The target is a bacterial antibiotic biosynthesis monooxygenase.

Target sequence: MTGRRPVLAGLALAMLGGPAFAKEIGRVEELFPTYGLIGKMKAKPGMGPALVKILTAGAGEMPGCMAYLVAHEAKDPDAIWITELWDSKESHAASLKLPSVQEAIAKGRPMIAGFELSVETVPVIDTARN

Starting nanobody, numbered sequentially along the chain: QWQLVESGGGLVQAGGSLRLSCTASGFTFSKVDMGWYRQTAGNEREWVAFINTDGSTGYADSVKGRFTISRDNAKNTVYLQMNSLKPEDTAVYYCAAWGEGWFSEEHWGQGTPVTVSS

This is the structural model for those sequences.
């Protein structure tokens, strides 16, 4: 019993990637990151997977965050890499005051053995490669 | 050097209350986030509560509605009011301080033991 869809786009709506969907994406204001962070933390032995869950749970909606990538080092699940891109340094600073981020940091601290890398970056977007 | 000293622990009957204090020195107290943690034998420290620099708080599910964290920047002190205590709240309680973000230095107190008897 389907066929009338004022806009009840099923799963295929997200994949109704016809020209109209592509056009609306193309009309979204282009945002380029101006601020980045790359860090590596070491979890206490065996705690890497639990710490990653906490890191990812705290990364809910964070205004101005354009990428938040958390990864296990391929051969060491307790070595955790975090790569962040932000529309501004101020957006990143504001995110550190969010209740969800503060809770994640508080929960995760006893699982951290140390930090091996923490650098600020200036992102360079080369999407055209021209 | 950063120094954190907890006090107020002790023995209390189930249903009772305790107030823990943590007095800090050696850093600008108003610029750090603070938290309480607890540890039982054979386990890792678990988070109990935090309070950030603007006074916002968060609590572990196991203590919500029973525990209240607060800070007094004039006295460089963070408090944990523990009400309706249960035997499972028995632990060594630690206060901690950290700077902004994940990649900040952290400091811990020596701990104050709390025993809740049934």
């Amino acid at each position: 019993m389907t066929g009338r869809r004022p806009v009840l786009a099923g799963l295929a709506l997200a994949m109704l990637g016809g020209p109209a969907f592509a056009k609306e994406i193309g009309r979204v204001e282009e945002l380029f990151p101006t601020y980045g962070l790359i860090g590596k933390m070491k979890a206490k032995p065996g705690m890497g997977p639990a710490l990653v869950k906490i890191l990812t749970a705290g990364a809910g909606e964070m205004p101005g965050c354009m990428a938040y990538l958390v990864a296990h080092e391929a051969k060491d699940p307790d070595a955790i890499w975090i790569t962040e891109l932000w529309d501004s340094k101020e957006s990143h600073a504001a995110s550190l005051k969010l209740p969800s981020v503060q809770e994640a940091i508080a929960k995760g601290r006893p699982m951290i053995a140390g930090f091996e890398l923490s650098v600020e970056t200036v992102p360079v977007i080369d999407t055209a490669r021209n | 050097q950063w120094q954190l000293v907890e006090s107020g622990g002790g023995l209390v009957q189930a249903g009772g209350s305790l107030r823990l204090s943590c007095t800090a020195s050696g850093f600008t107290f108003s610029k750090v986030d603070m938290g309480w943690y607890r540890q039982t034998a054979g386990n890792e420290r678990e988070w109990v509560a935090f309070i950030n620099t603007d006074g916002s708080t968060g609590y572990a599910d196991s203590v919500k509605g029973r525990f209240t964290i607060s800070r007094d920047n004039a006295k460089n002190t963070v408090y944990l009011q523990m009400n309706s205590l249960k035997p499972e709240d028995t632990a060594v309680y630690y206060c901690a301080a950290w700077g902004e973000g994940w990649f900040s230095e952290e400091h811990w107190g020596q701990g104050t033991p709390v025993t809740v008897s049934s």

All structures and effects on binding are computed predictions, not measurements.

## Mutant 1: positions 33, 59, 98 and 103

With threonine in place of the binder's Asp33, phenylalanine in place of Tyr59, valine in place of Trp98 and leucine in place of Phe103, predicted binding is greatly reduced. In the starting CDR3 loop, Trp98 rests against target Ile105, Ala106 and Arg109, while Phe103 covers strand residues including Met41, Ile82 and Phe115. Shrinking both aromatics may undermine this packing, but the mutant cannot be placed reliably and is discarded.

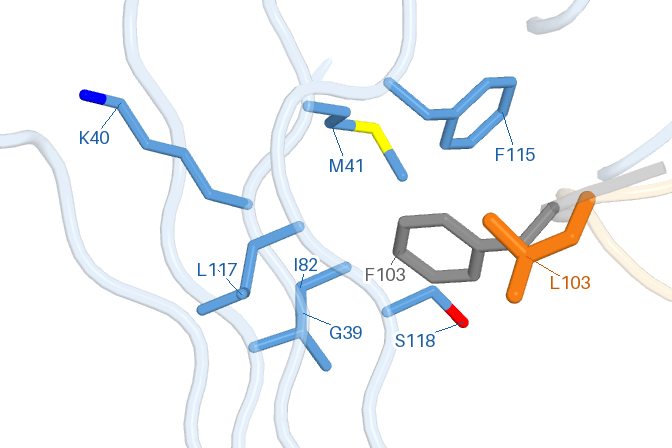
Leucine (orange) in place of binder Phe103 (gray), with target residues including Met41, Ile82 and Phe115 (blue). Only one of the repeated predictions is pictured each time, with dashes for its possible hydrogen bonds; the description keeps to bonds found in a majority of the models.

## Mutant 2: positions 53, 102 and 105

Our model estimates that serine in place of Thr53, isoleucine in place of Trp102 and lysine in place of Glu105 together boost binding. Ser53, in CDR2, retains the hydrogen bond to target Lys97. Ile102 keeps part of the tryptophan's hydrophobic footprint, on target Met41, Ile105 and Ile112, and Lys105 only grazes the target. These contacts do not explain the gain. The mutant becomes the parent sequence.

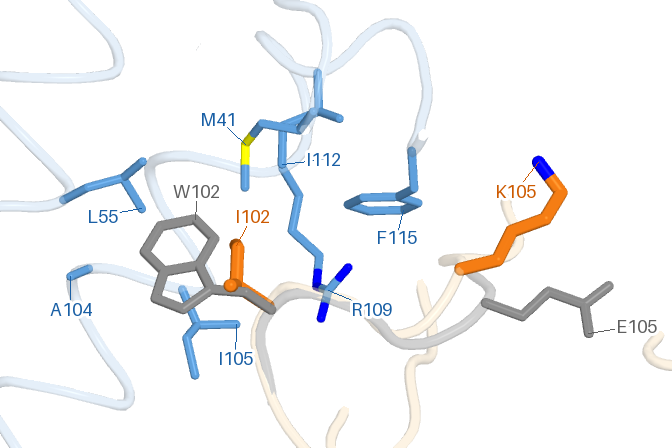
Isoleucine in place of Trp102 and lysine in place of Glu105, with target Met41, Ile105, Arg109 and Ile112.

## Mutant 3: positions 33, 102 and 104

When leucine in place of Asp33, valine in place of Ile102 and alanine in place of Ser104 are modeled, the complex is strongly destabilized. Leu33, in CDR1, touches target Gln102 but cannot hydrogen-bond to it as aspartate does. The shorter Val102 loses target Ile112, and Ala104 holds target Arg109 through its backbone alone. These losses cannot be separated here, and the parent sequence stands.

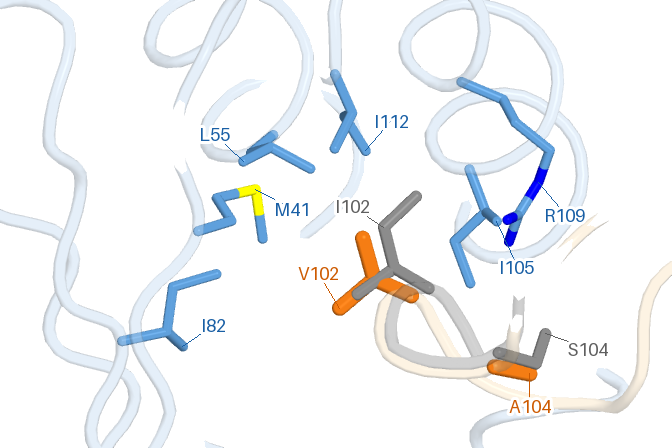
Valine in place of Ile102 and alanine in place of Ser104, with target Met41, Ile105, Arg109 and Ile112.

## Mutant 4: positions 100 and 104

The mutant with alanine in place of Glu100 and asparagine in place of Ser104 has a predicted affinity about level with the parent sequence. Most contact between position 100 and target Leu96 disappears, as does the serine's side-chain hydrogen bond to target Arg109, although the backbone bond survives. Both original side chains therefore seem dispensable. Neither mutation is adopted.

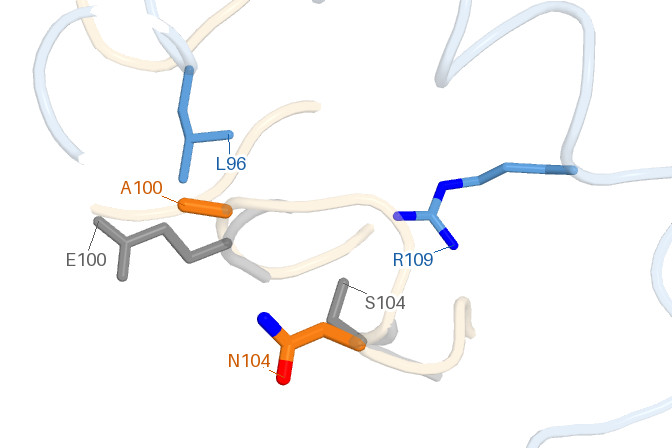
Alanine in place of Glu100 and asparagine in place of Ser104, with target Leu96 and Arg109.

## Mutant 5: positions 33, 50 and 98

With alanine in place of Asp33, arginine in place of Phe50 and glutamate in place of Trp98, binding is expected to fall sharply. Ala33 gives up the hydrogen bond to target Gln102, and Arg50 loses the phenyl ring's contacts with target Glu103 and Ala106. Glu98 forms a salt bridge with target Arg109, which apparently cannot offset the combined losses, including the tryptophan's packing along the helix. The parent sequence is retained.

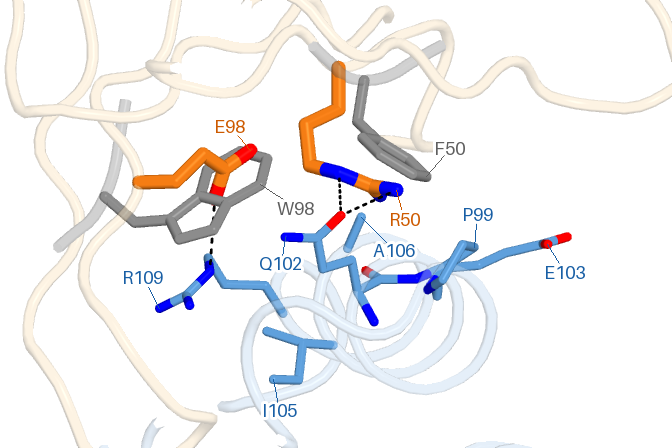
Arginine in place of Phe50 and glutamate in place of Trp98, with target Gln102, Glu103, Ala106 and Arg109.

## Mutant 6: positions 53, 98, 102 and 105

Our model estimates that threonine in place of Ser53, phenylalanine in place of both Trp98 and Ile102, and arginine in place of Lys105 greatly diminish binding. No dependable structure emerges. Threonine already bonds to target Lys97 in the starting design, and Lys105 makes little contact, so suspicion falls on the phenylalanines, which may fit poorly around target Ile105. The mutant is dropped.

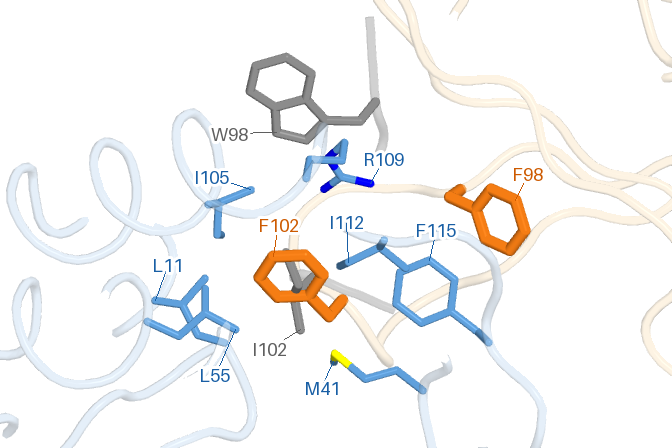
Phenylalanine in place of both Trp98 and Ile102, with target Met41, Leu55, Ile105 and Arg109.

## Mutant 7: positions 50 and 98

When alanine in place of Phe50 and phenylalanine in place of Trp98 are modeled, the complex is severely destabilized and its geometry becomes uncertain. Both original rings lie against target Ala106. An alanine leaves a helix surface open to large side chains, and two smaller replacements plausibly fail to cover it. The parent sequence is unchanged.

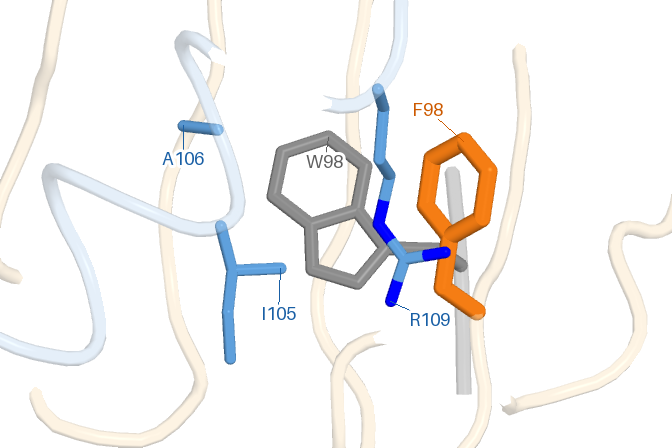
Phenylalanine in place of Trp98, with target Ile105, Ala106 and Arg109.

## Mutant 8: positions 52, 58, 100 and 104

For the mutant with aspartate in place of Asn52, asparagine in place of Gly58, serine in place of Glu100 and glutamate in place of Ser104, predicted affinity rises above that of the parent sequence. Where Asn52 only brushes the target, Asp52 forms a salt bridge with Lys97 and a hydrogen bond with Gln102. Asn58 adds a bond to the backbone of target Pro99. Positions 100 and 104 shed the same contacts as in mutant 4, so the CDR2 mutations are the likelier source of the gain. All four are carried forward.

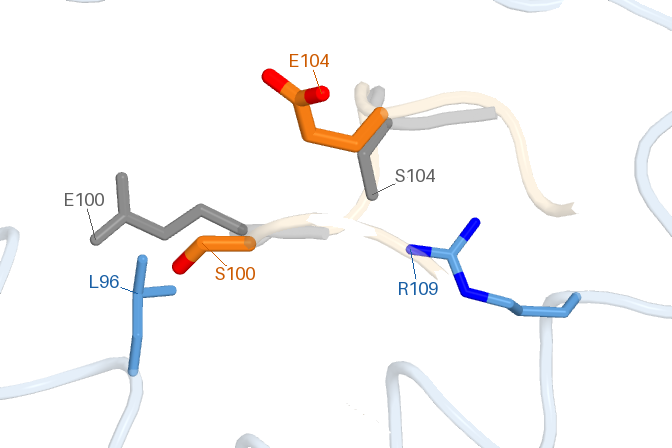
Serine in place of Glu100 and glutamate in place of Ser104, with target Leu96 and Arg109.

## Mutant 9: positions 53 and 54

With arginine in place of both Ser53 and Asp54, predicted binding is much weaker. In the parent sequence, Ser53 hydrogen-bonds to target Lys97 and Asp54 pairs with its charge. Removing that salt bridge and bringing positive charge toward the lysine is a plausible cause, though no trustworthy complex is available to confirm it. Neither mutation is kept.

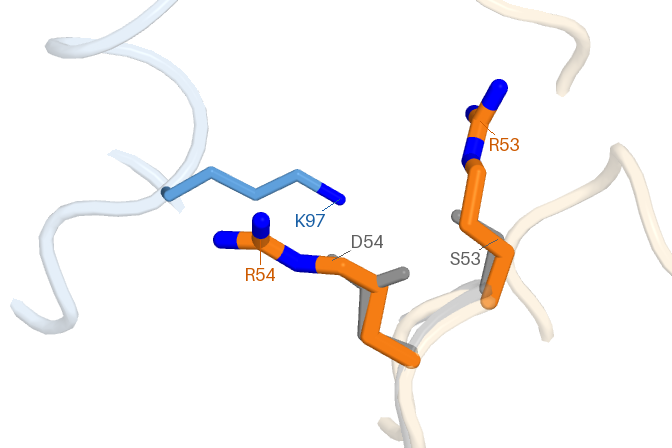
Arginine in place of Ser53 and Asp54, with target Lys97, the mutant superimposed on the parent's pose.

## Mutant 10: positions 99 and 106

Our model estimates that arginine in place of Gly99 and aspartate in place of Glu106, both in CDR3, strengthen binding. Position 99 has no persistent target contact before or after, and Asp106 stays against target Arg109 but loses the salt bridge. Elsewhere, Phe50 gains contact with target Ala106 and Ile102 with target Leu55, while Asn58 loses its hydrogen bond. The benefit may be indirect, through loop shape. This mutant is the new parent sequence.

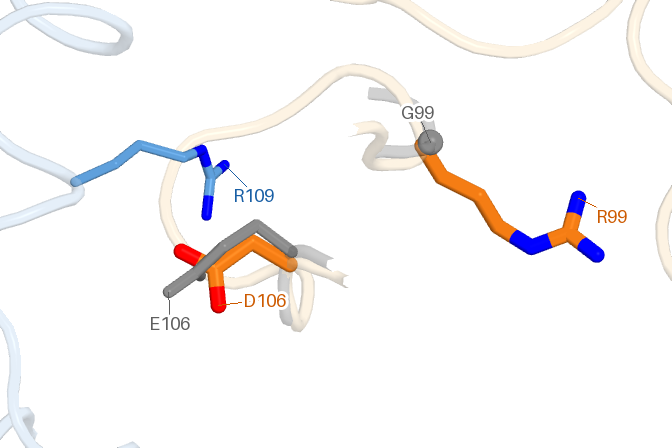
Arginine in place of Gly99 and aspartate in place of Glu106, with target Arg109.

## Mutant 11: positions 52, 54, 101 and 103

When lysine in place of Asp52, phenylalanine in place of Asp54, asparagine in place of Gly101 and tyrosine in place of Phe103 are modeled, the complex is greatly destabilized, with no reliable binding mode. Both acidic partners of target Lys97 are gone. Asparagine may also disturb the glycine's backbone bond to target Arg109, and tyrosine would bring a hydroxyl to a largely nonpolar patch. Any of these could contribute, and the mutant is set aside.

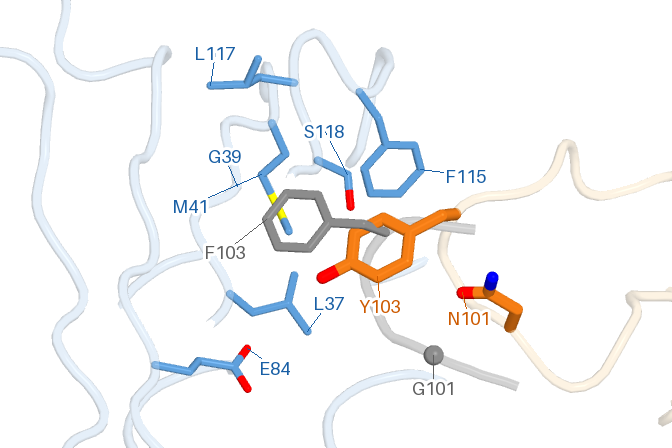
Asparagine in place of Gly101 and tyrosine in place of Phe103, with target Gly39, Met41, Phe115 and Ser118.

## Mutant 12: positions 53 and 58

The mutant with arginine in place of Ser53 and glutamine in place of Asn58 roughly matches the parent sequence in computed affinity. The hydrogen bond from position 53 to target Lys97 is lost, but the longer Gln58 reaches target Pro99 and bonds to Gln102, perhaps compensating. Since Arg53 is tolerated here, Arg54 looks the likelier problem in mutant 9. The parent sequence stays.

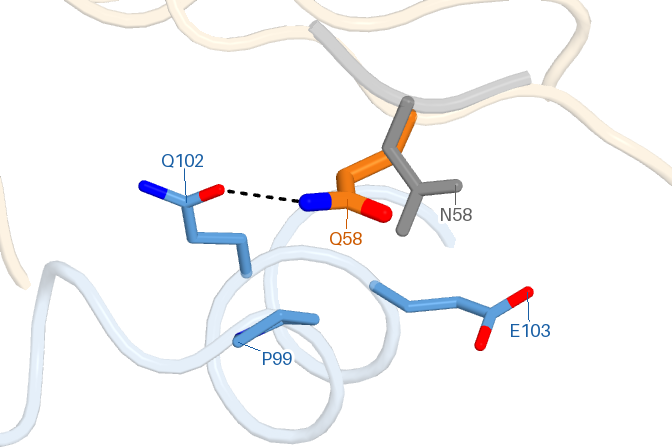
Glutamine in place of Asn58, with target Pro99, Gln102 and Glu103.

## Mutant 13: positions 58 and 102

With glycine in place of Asn58 and tryptophan in place of Ile102, predicted binding is about maintained. Both mutations restore starting residues. Glycine sacrifices only marginal contacts, while tryptophan extends beyond target Leu55 and Ile105 to neighbors including Met41, Ile54 and Ile112. The broader footprint brings no net advantage in this pair, which is not adopted.

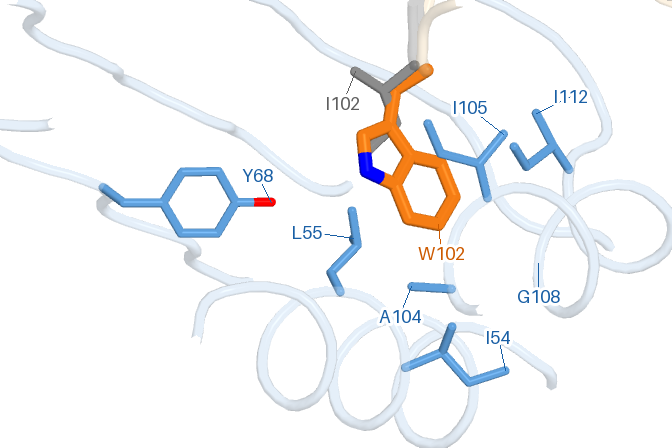
Tryptophan in place of Ile102, with target Ile54, Leu55, Ile105 and Ile112.

## Mutant 14: positions 58 and 102 again

Our model estimates that tyrosine in place of Asn58 and phenylalanine in place of Ile102 sharply diminish binding. Tyr58 lies against target Pro99 and Gln102, and Phe102 against target Met41, Leu55 and Ile105, so the local contacts offer no explanation. However, framework Glu44 loses its salt bridge to target Lys44, and Trp98 leaves target Ala106, suggesting that the binder shifts. The mutant is rejected.

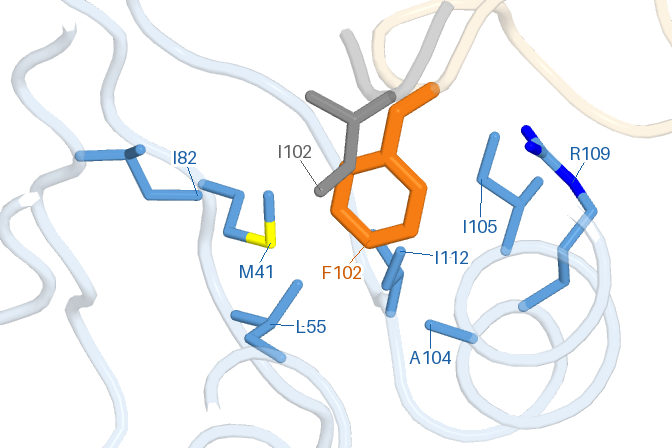
Phenylalanine in place of Ile102, with target Met41, Leu55 and Ile105.

## Mutant 15: positions 50, 52, 102 and 103

When tyrosine in place of both Phe50 and Ile102, serine in place of Asp52 and glycine in place of Phe103 are modeled, the complex is heavily destabilized. Tyr50 loses target Ala106, and Ser52 cannot supply the salt bridge to target Lys97. Gly103 all but vacates the target's strands, and Tyr102 moves toward Gly39 and Ser118 there, abandoning target Leu55 and Ile105. Weakening several anchors at once probably accounts for the decline, and none of these mutations is kept.

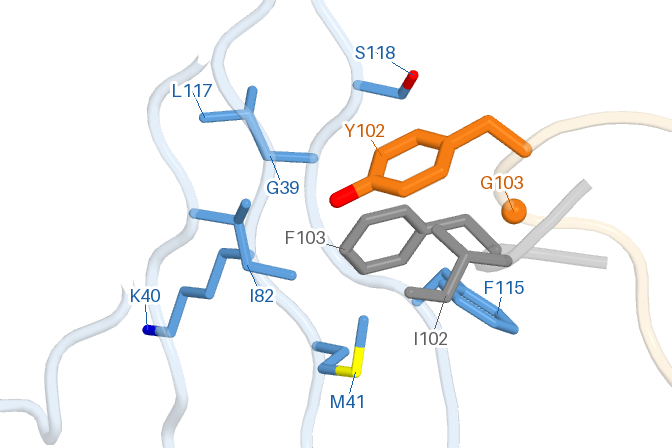
Tyrosine in place of Ile102 and glycine in place of Phe103, with target Gly39, Met41, Phe115 and Ser118, the parent superimposed on the mutant's pose.

## What the target wants from a binder

The best design is mutant 10, predicted to bind far better than the start, with a confidently modeled interface. It carries Asp52, Ser53, Asn58, Arg99, Ser100, Ile102, Glu104, Lys105 and Asp106.

Final sequence: QWQLVESGGGLVQAGGSLRLSCTASGFTFSKVDMGWYRQTAGNEREWVAFIDSDGSTNYADSVKGRFTISRDNAKNTVYLQMNSLKPEDTAVYYCAAWRSGIFEKDHWGQGTPVTVSS

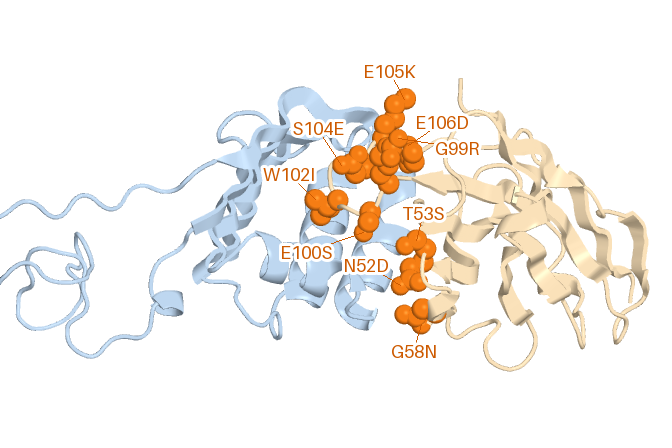
The final complex, with the target pale blue, the binder pale orange and the side chains that differ from the start as orange spheres.

The predictions favor an aromatic face against the target helix around Ala106, formed by binder Phe50 and Trp98 with the unmutated framework residues Tyr37 and Trp47. They also favor phenylalanine at binder position 103 over the target's strands, and isoleucine or tryptophan at 102 against target Leu55 and Ile105. Target Lys97 appears best served by an acidic CDR2, with aspartates at 52 and 54. Target Arg109 is held by the binder's backbone at 101 and 104, and the side chains at 100 and 104 can vary.

The predictions argue against shrinking binder Phe50, Trp98 or Phe103, replacing Asp33, placing positive charge at 52 or 54, and using phenylalanine at 102. Each of these appears only alongside other mutations, so the individual warnings remain inferences.